# Edits to a minibinder against a Terasakiella substrate-binding protein

The target was a periplasmic substrate-binding protein from Terasakiella. Its site combined nonpolar side chains on strands and helices with loops rich in aspartate and glutamate.

Target sequence: MISVAVYRDFAPFSYRENGQAKGVDVEIAQIIADALGVRLDLFELSADENVDDDLRNAIWKGHFLDRKKADIMLHVPYDNELARRNDLVVLLAPYYREDMVVARDIKKLGRDATLGHFRYEKIAVELDSLADIYLSAAFGGSIRNNVLHFPTIQEAADQAIAQKAFGLMGPRSMVEAALGEHMAQYDIGKIPTPGLSRESWLLGVAVKSDYRQLGYAVGDIIAAMVLDGRMKTLFEKYGLTYTPPPASFYN

Starting binder sequence: SLSSFISYVLSSGLSFSEFLFELQRYLRVKRKKKREDGDDGDDDEERQILYALLLYYSRNFGDR

Co-folded model of the target and the binder:
């Protein structure tokens, strides 16, 4: 049996629907267990104050209330500084690049609108999201009056679908999941965000640092899924565009 | 809390990509807490502080 930590309430990656665990990360966990020839024990983690606390609660200390530990954690930032601070884990096997994107209504805006266009048209965001923070103050605050805030990304998407807004900004996975069957109405992609050097991050796997053989096995399994198209197929099953990490991770 | 988050990120030496992930986690936890408490308030002051922090990280750690 292998215990794999995933985030609770984190659609489309790890969530429950009618009592059943679903999502991209849940299916990756099952594929890992199957490839290792063991049963999956799914460990659903609530996010704490920071990723360091999440790793501590999941991997090496166990959560105070649950007292459970996982062998593997998914959806962990693949980042050298995080690895340096957390020497009891190894970060490996990046499998997804998350991007901050804007969905732009093609009929209203065409395919060439920049963020500056929203000085003149409404753009929807999830309240208190990265997009909300950025747009509310960007361009000297000139967009602020056109930023419409909603309690959930789905509610923001519903306003775009109802043509009450002509843009929707957020993480690609969240924007695509929320738009669903309406994605074809939008041009969805990264666009320039003045003042930000980067708007993407890599997601991968954490294992205990002394579980080196497990780390190598997980690395091989993830690489095979990326290279043979199973990862792309899995993301598309959940209505998502698969944006892989740089190809150099799979040599 | 906001002050705890600021203290953590300023003391931890995060890369910009890690900071973006941490900020979004912090915000997700905050939104969940607001829903559970029935709070529909708008915290514009916090957004302004977080925007300043975002630009600070982009300027100082954006090439890492």
């Amino acid at each position: 049996m292998i215990s794999v930590a995933v985030y609770r309430d984190f659609a489309p990656f790890s969530y429950r629907e009618n009592g059943q665990a679903k999502g991209v990360d849940v299916e990756i966990a099952q594929i890992i267990a199957d490839a290792l020839g063991v049963r999956l024990d799914l460990f659903e983690l609530s996010a704490d104050e920071n990723v360091d606390d999440d790793l501590r609660n999941a991997i090496w200390k166990g959560h105070f209330l649950d007292r459970k530990k996982a062998d593997i954690m998914l959806h962990v930032p693949y980042d050298n500084e995080l690895a340096r601070r957390n020497d009891l884990v190894v970060l490996l096997a990046p499998y997804y690049r998350e991007d901050m994107v804007v969905a732009r209504d093609i009929k209203k805006l065409g395919r060439d609108a920049t963020l500056g266009h929203f000085r003149y048209e409404k753009i929807a965001v999830e309240l208190d999201s990265l997009a909300d923070i950025y747009l509310s103050a960007a361009f000297g605050g000139s967009i602020r009056n056109n930023v419409l805030h909603f309690p959930t990304i789905q509610e923001a998407a519903d306003q775009a679908i109802a043509q009450k807004a002509f843009g929707l900004m957020g993480p690609r996975s969240m924007v695509e999941a929320a738009l669903g069957e309406h994605m074809a109405q939008y041009d969805i992609g990264k666009i320039p965000t003045p003042g930000l050097s980067r708007e993407s991050w890599l997601l991968g796997v954490a294992v205990k640092s002394d579980y080196r053989q497990l780390g190598y096995a997980v690395g091989d399994i993830i690489a095979a899924m990326v290279l043979d198209g199973r990862m792309k197929t899995l993301f598309e099953k959940y209505g998502l565009t698969y944006t892989p990490p740089p190809a150099s991770f799979y040599n | 809390s906001l002050s705890s988050f600021i203290s953590y990120v300023l003391s931890s030496g995060l890369s910009f990509s890690e900071f973006l992930f941490e900020l979004q986690r912090y915000l997700r936890v905050k939104r969940k807490k607001k829903r559970e408490d029935g709070d529909d308030g708008d915290d514009d002051e916090e957004r302004q502080i977080l925007y300043a922090l975002l630009l600070y990280y982009s300027r100082n750690f954006g090439d890492r």

The 64-residue binder had three helices. Helix 2 ran across target V51, P77 and W201 and reached the acidic residues E126 and D128. Helix 3 lay against target I133 and the loop around L196, while helix 1 touched target D52 and R85.

All structures and effects described here are predictions from a structural model, plausible but not verified by experiment. Each variant was compared with the parent, meaning the best design up to that point.

1. S12Y, in helix 1, left the modelled interaction about as strong as before. The serine had packed against target R85, and the tyrosine did the same. The larger ring found no additional partner, and the starting design remained the parent.

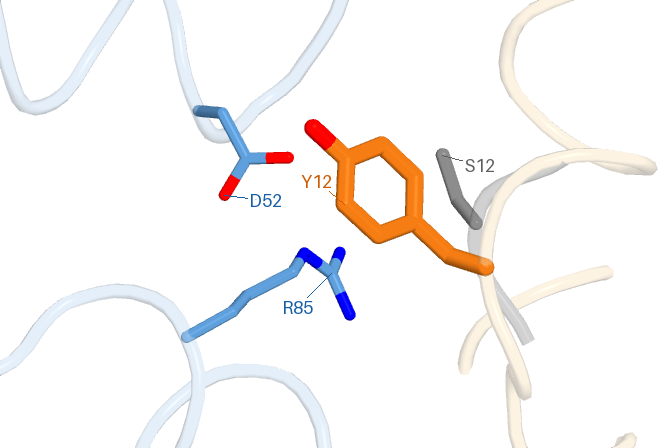
S12Y beside target D52 and R85, with the old side chain in gray, the new one in orange and target residues in blue. Each close-up shows one of several predicted models, with close polar atoms joined by dashes; the text goes by what most predictions agree on, which may be fewer bonds.

2. E18A, in helix 2, made the design more likely to bind, by the model. The glutamate had formed a salt bridge with target R85 and a hydrogen bond to the L82 backbone, but sat close to the target's acidic D52 and D79. Alanine kept only the packing on D79, while binder L14, S15 and F21 gained contacts with target L82, D79 and H75, respectively. Relief of charge repulsion, along with the new contacts, probably outweighed the lost bonds. E18A was carried forward.

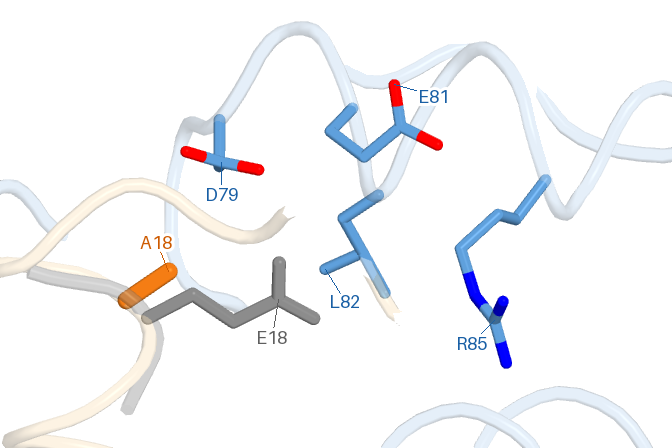
E18A with target D79, E81, L82 and R85.

3. With F16Y, at the start of helix 2, the modelled interaction got weaker. Phenylalanine had rested against target L196 and R198. Tyrosine stayed on R198 and hydrogen-bonded to its backbone but left L196, and binder L14 and L54 lost packing on target L82 and Y134. New polar contacts, here and elsewhere, apparently did not make up for the lost packing.

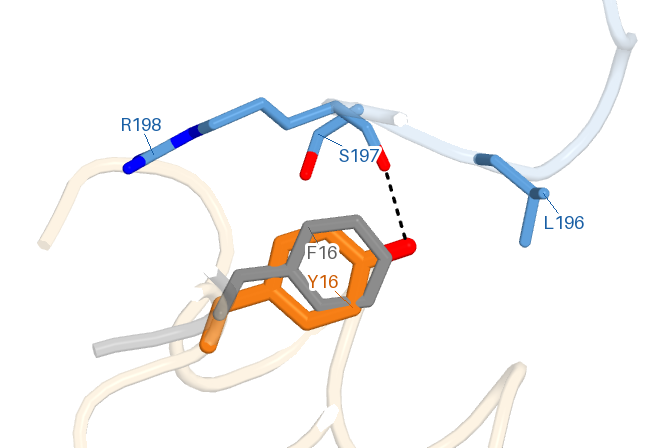
F16Y next to target L196, S197 and R198.

4. R47D, in helix 3, lowered the predicted likelihood of binding. The arginine had formed salt bridges with target D128 and D132. Aspartate still touched target I133, but it lost both bridges and placed a negative charge near D128, which probably turned attraction into repulsion.

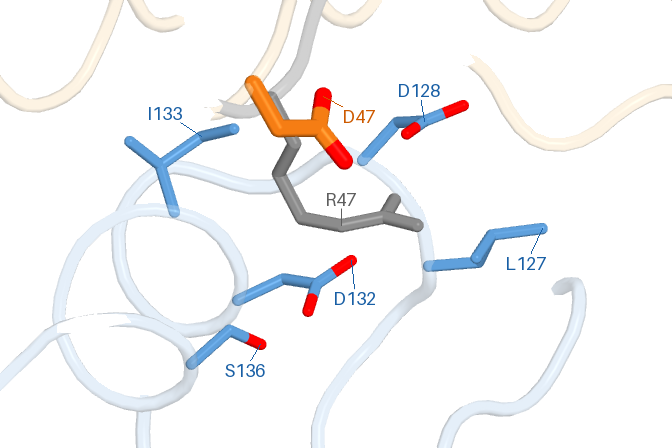
R47D with target D128, D132 and I133.

5. The helix 3 variant Y51V was, by the model, about as likely to bind as the parent. Tyrosine had covered target I133, Y134, A137 and A138, whereas valine reached only I133 and A137. A smaller nonpolar side chain seemed sufficient on this patch, but it offered no advantage and was not kept.

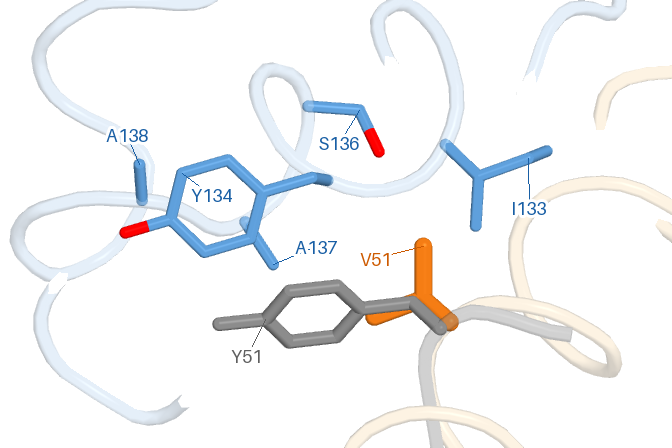
Binder edit Y51V by target I133, Y134, A137 and A138.

6. S17K, early in helix 2, made the modelled interaction much weaker. Serine had hydrogen-bonded to the backbone of target S200 and packed on W201. Lysine lay against both without that bond, and binder L14, S15 and S58 also lost contacts. A long, positively charged side chain may have been hard to accommodate here, disturbing the surrounding interface.

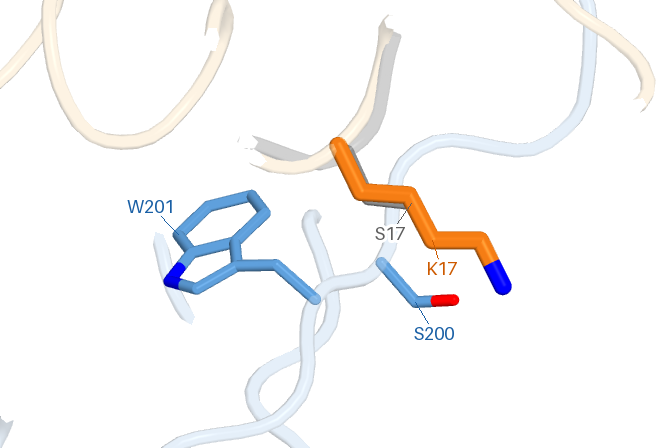
S17K alongside target S200 and W201.

7. K32H, in helix 2, made no appreciable difference to predicted binding. The lysine's salt bridge with target D9 disappeared, and histidine found no lasting partner. That bridge probably contributed little, although a new hydrogen bond from binder R25 to the target N50 backbone may have offset its loss.

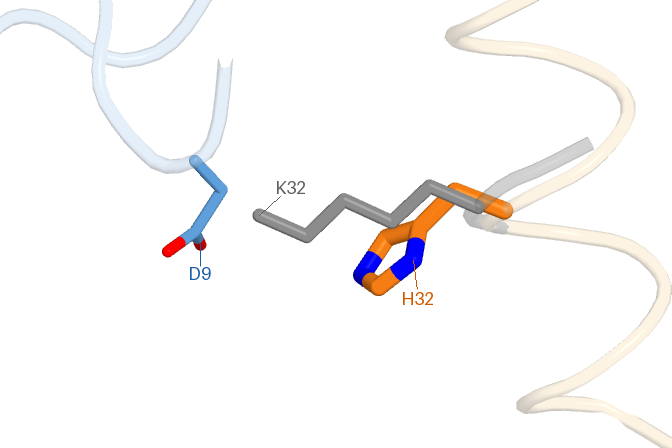
K32H and target D9.

8. After S17Q, the modelled interaction was essentially unchanged. Like lysine, glutamine packed against target S200 and W201 and gave up the hydrogen bond, but binder L14, S15 and S58 kept their contacts. Neither the missing bond nor added length alone therefore explained the lysine result, which more likely reflected its charge or its effect on other contacts. The parent retained serine.

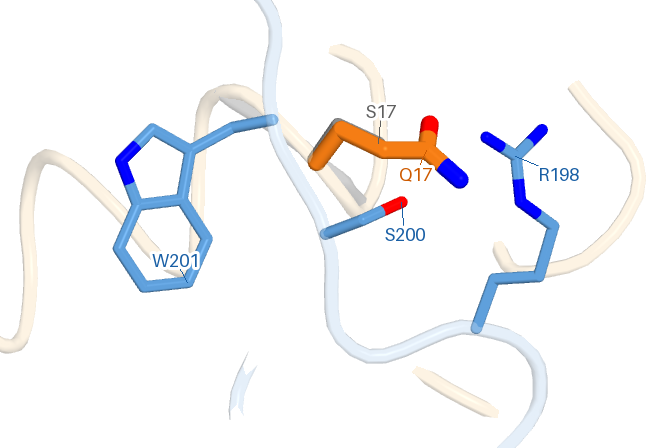
S17Q with target R198, S200 and W201.

9. E22L, in helix 2, left the design less likely to bind, by the model. The glutamate had packed on target N50 and V51 and hydrogen-bonded to the V51 backbone. Leucine, whose side chain cannot form such a bond, made no persistent contact, and neighbouring binder F21 lost its packing on target V51 and H75. The glutamate appeared to anchor this part of the helix.

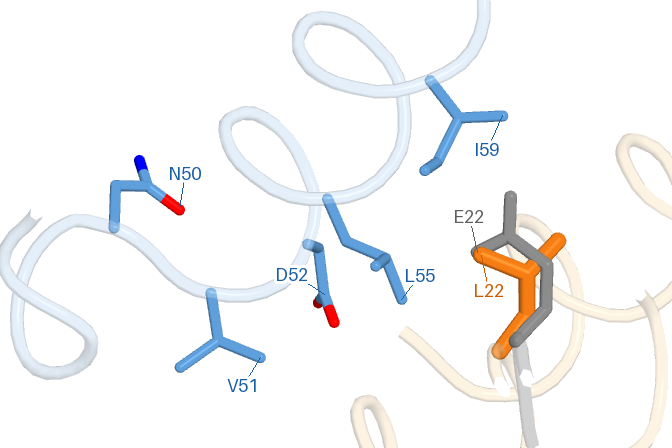
E22L near target N50, V51 and D52.

10. The modelled interaction became far weaker with R31D, in helix 2. Arginine had packed against target E126 and D128, forming a salt bridge with the former and a hydrogen bond to the backbone of the latter. Aspartate replaced all of this with a negative charge close to both, and binder K30 lost its own bridge to D128. As with R47D, this acidic patch seemed to repel an added carboxylate.

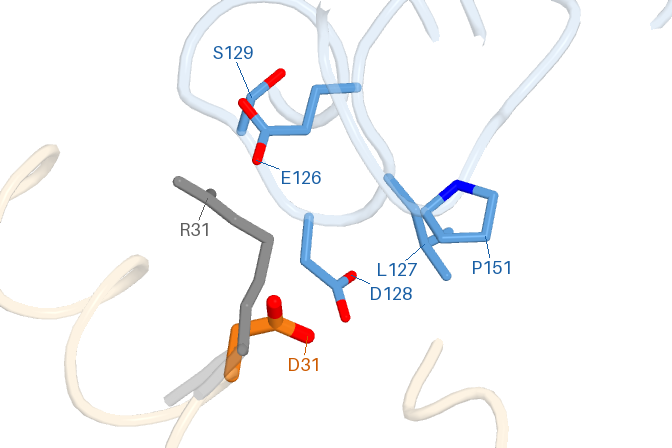
R31D with target E126, L127, D128 and S129.

11. A18T neither strengthened nor weakened the modelled interaction to any clear degree. Threonine preserved alanine's packing on target D79, added a hydrogen bond to it and reached target P77. The extra contacts brought no evident benefit, suggesting that either small, uncharged residue suited the position. Alanine stayed.

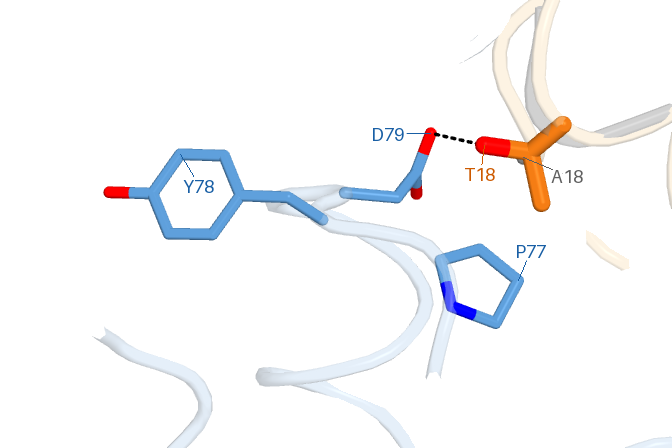
A18T beside target P77, Y78 and D79.

12. S58N, in helix 3, gave about the same predicted likelihood of binding as the parent. Asparagine, like serine, hydrogen-bonded to target G195 and S197 and packed against L196. The two small polar side chains appeared to serve this target loop equally well.

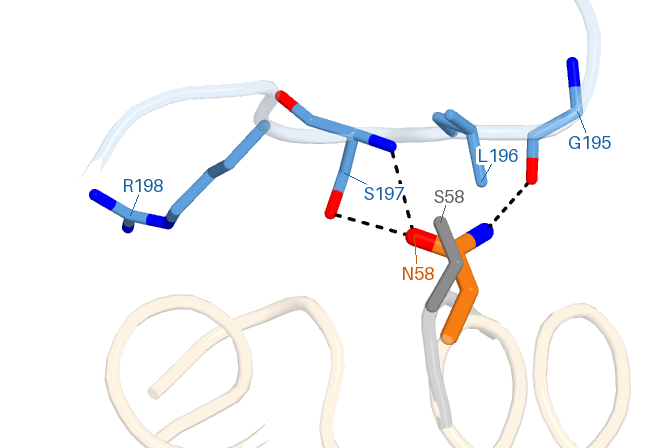
S58N at the target loop from G195 to R198.

13. E22N weakened the modelled interaction. Asparagine retained the packing and backbone hydrogen bond at target V51 but no longer touched N50. That bond alone was evidently not enough, which pointed to a role for the glutamate's reach or its charge.

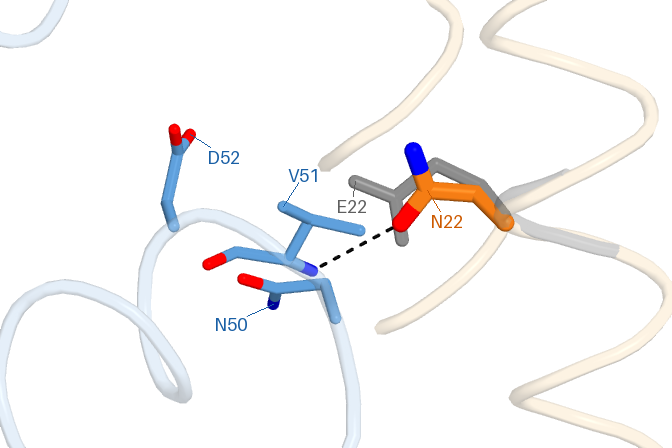
E22N with target N50, V51 and D52.

14. With F16P, the design was more likely to bind, by the model. Proline kept the contact with target R198 and gave up the one with L196. Elsewhere, binder L20 and S58 gained packing on target R198 and S197, and binder D44 formed a salt bridge with target R144, though that bridge had also appeared in variants that did not improve. Proline often suits the first turn of a helix, and its rigidity may have helped seat helix 2 against the loop. The parent became E18A/F16P.

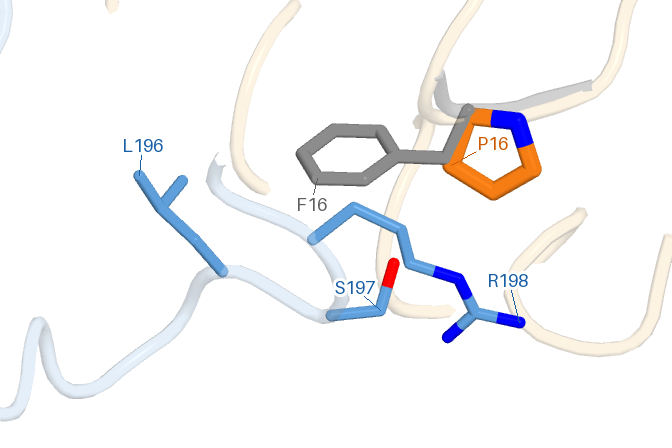
F16P next to target L196, S197 and R198.

15. L55I, in the binder's helix 3, left predicted binding level with the new parent. Both isomers packed against target G195 and no other contact changed, so the branching of this side chain seemed to matter little.

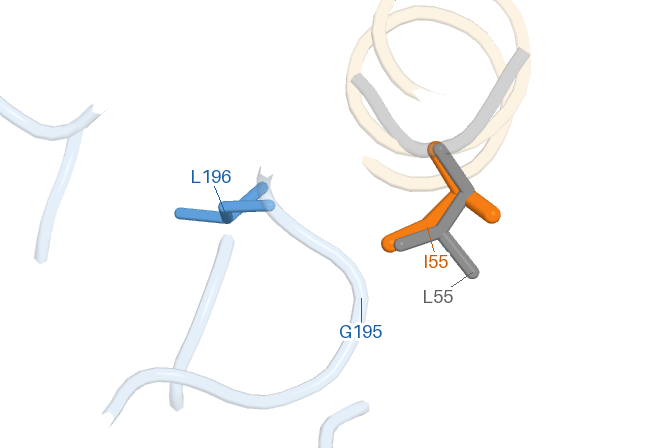
Binder edit L55I by target G195 and L196.

16. The modelled interaction held steady with V29R, in helix 2. Valine had only grazed target A47 and D48. Arginine packed along that loop, hydrogen-bonded to the A47 backbone and formed a salt bridge with target E49. These contacts did not explain the lack of gain, though the cost of ordering and desolvating a flexible side chain may have cancelled them. The edit was not adopted.

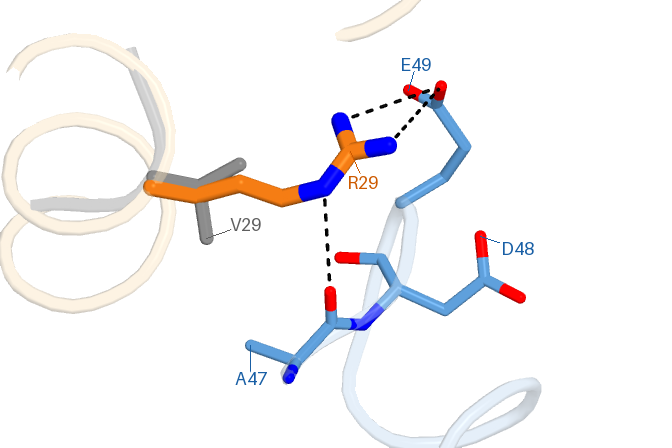
V29R with target A47, D48 and E49.

17. R47K was about as likely to bind as the parent, by the model. The parent's arginine bridged to target D128, whereas lysine bridged to target D132 and hydrogen-bonded to H149; both touched target I133. Taken with R47D, this suggested that positive charge mattered more than the exact partner. Arginine was retained.

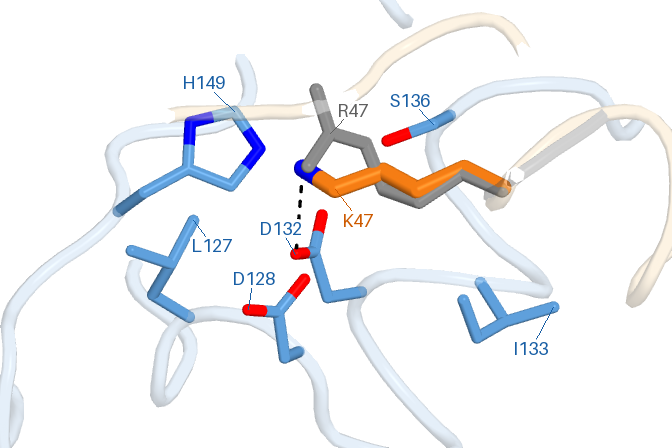
R47K among target D128, D132, I133 and H149.

18. E22Q made binding less likely in the model. Glutamine kept the packing on target N50 and the hydrogen bond to the V51 backbone, but lost the packing on V51, and binder S12 lost a backbone hydrogen bond to target R85. Because glutamine nearly matches glutamate in size, charge was the likeliest explanation for this result and those of E22L and E22N. Target V51 lies at the start of a helix, where free backbone NH groups tend to favor a carboxylate.

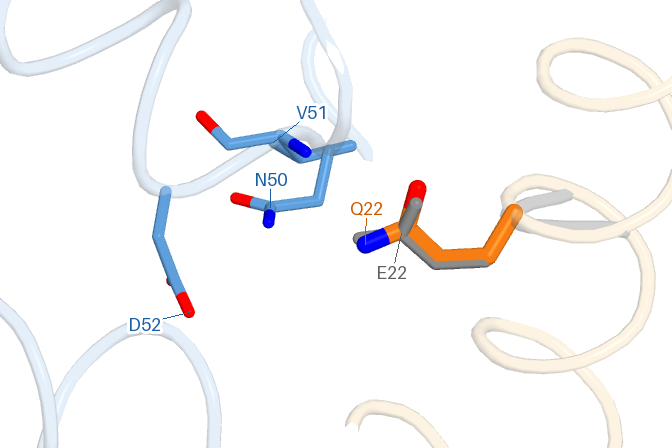
E22Q beside target N50, V51 and D52.

The best design overall was E18A/F16P. By the model, it was far more likely to bind than the starting design, and its interface was predicted with confidence.

Final binder sequence: SLSSFISYVLSSGLSPSAFLFELQRYLRVKRKKKREDGDDGDDDEERQILYALLLYYSRNFGDR

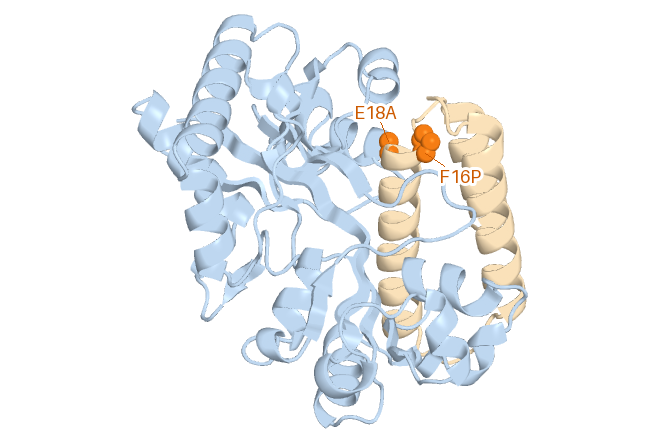
The final complex, with the target in pale blue, the binder in pale orange and the edited side chains P16 and A18 as orange spheres.

Overall, the predictions favored a nonpolar core flanked by well-matched charges. Binder L20 and F21 packed around target W201, with F21 also reaching V51, P77 and L203, while binder L50, Y51 and L54 covered target L130, I133 and L196. Of these binder positions only 51 was varied, and it tolerated valine, so the importance of the others was inferred from contacts alone.

Among the binder's charged positions, the model favored arginine at 31 and arginine or lysine at 47, facing the target's E126, D128 and D132 patch. It also preferred glutamate at 22, against the target V51 backbone, to every neutral replacement tried. At the start of helix 2, it favored proline at 16, a neutral polar residue such as serine or glutamine at 17, and a small uncharged one such as alanine or threonine at 18.

The predictions argued against acidic side chains at binder positions 18, 31 and 47, lysine at 17 and tyrosine at 16. Adding a salt bridge at 29 or removing one at 32 changed little, as did conservative edits at 55 and 58, so extra contacts alone were a poor guide to a stronger modelled interaction.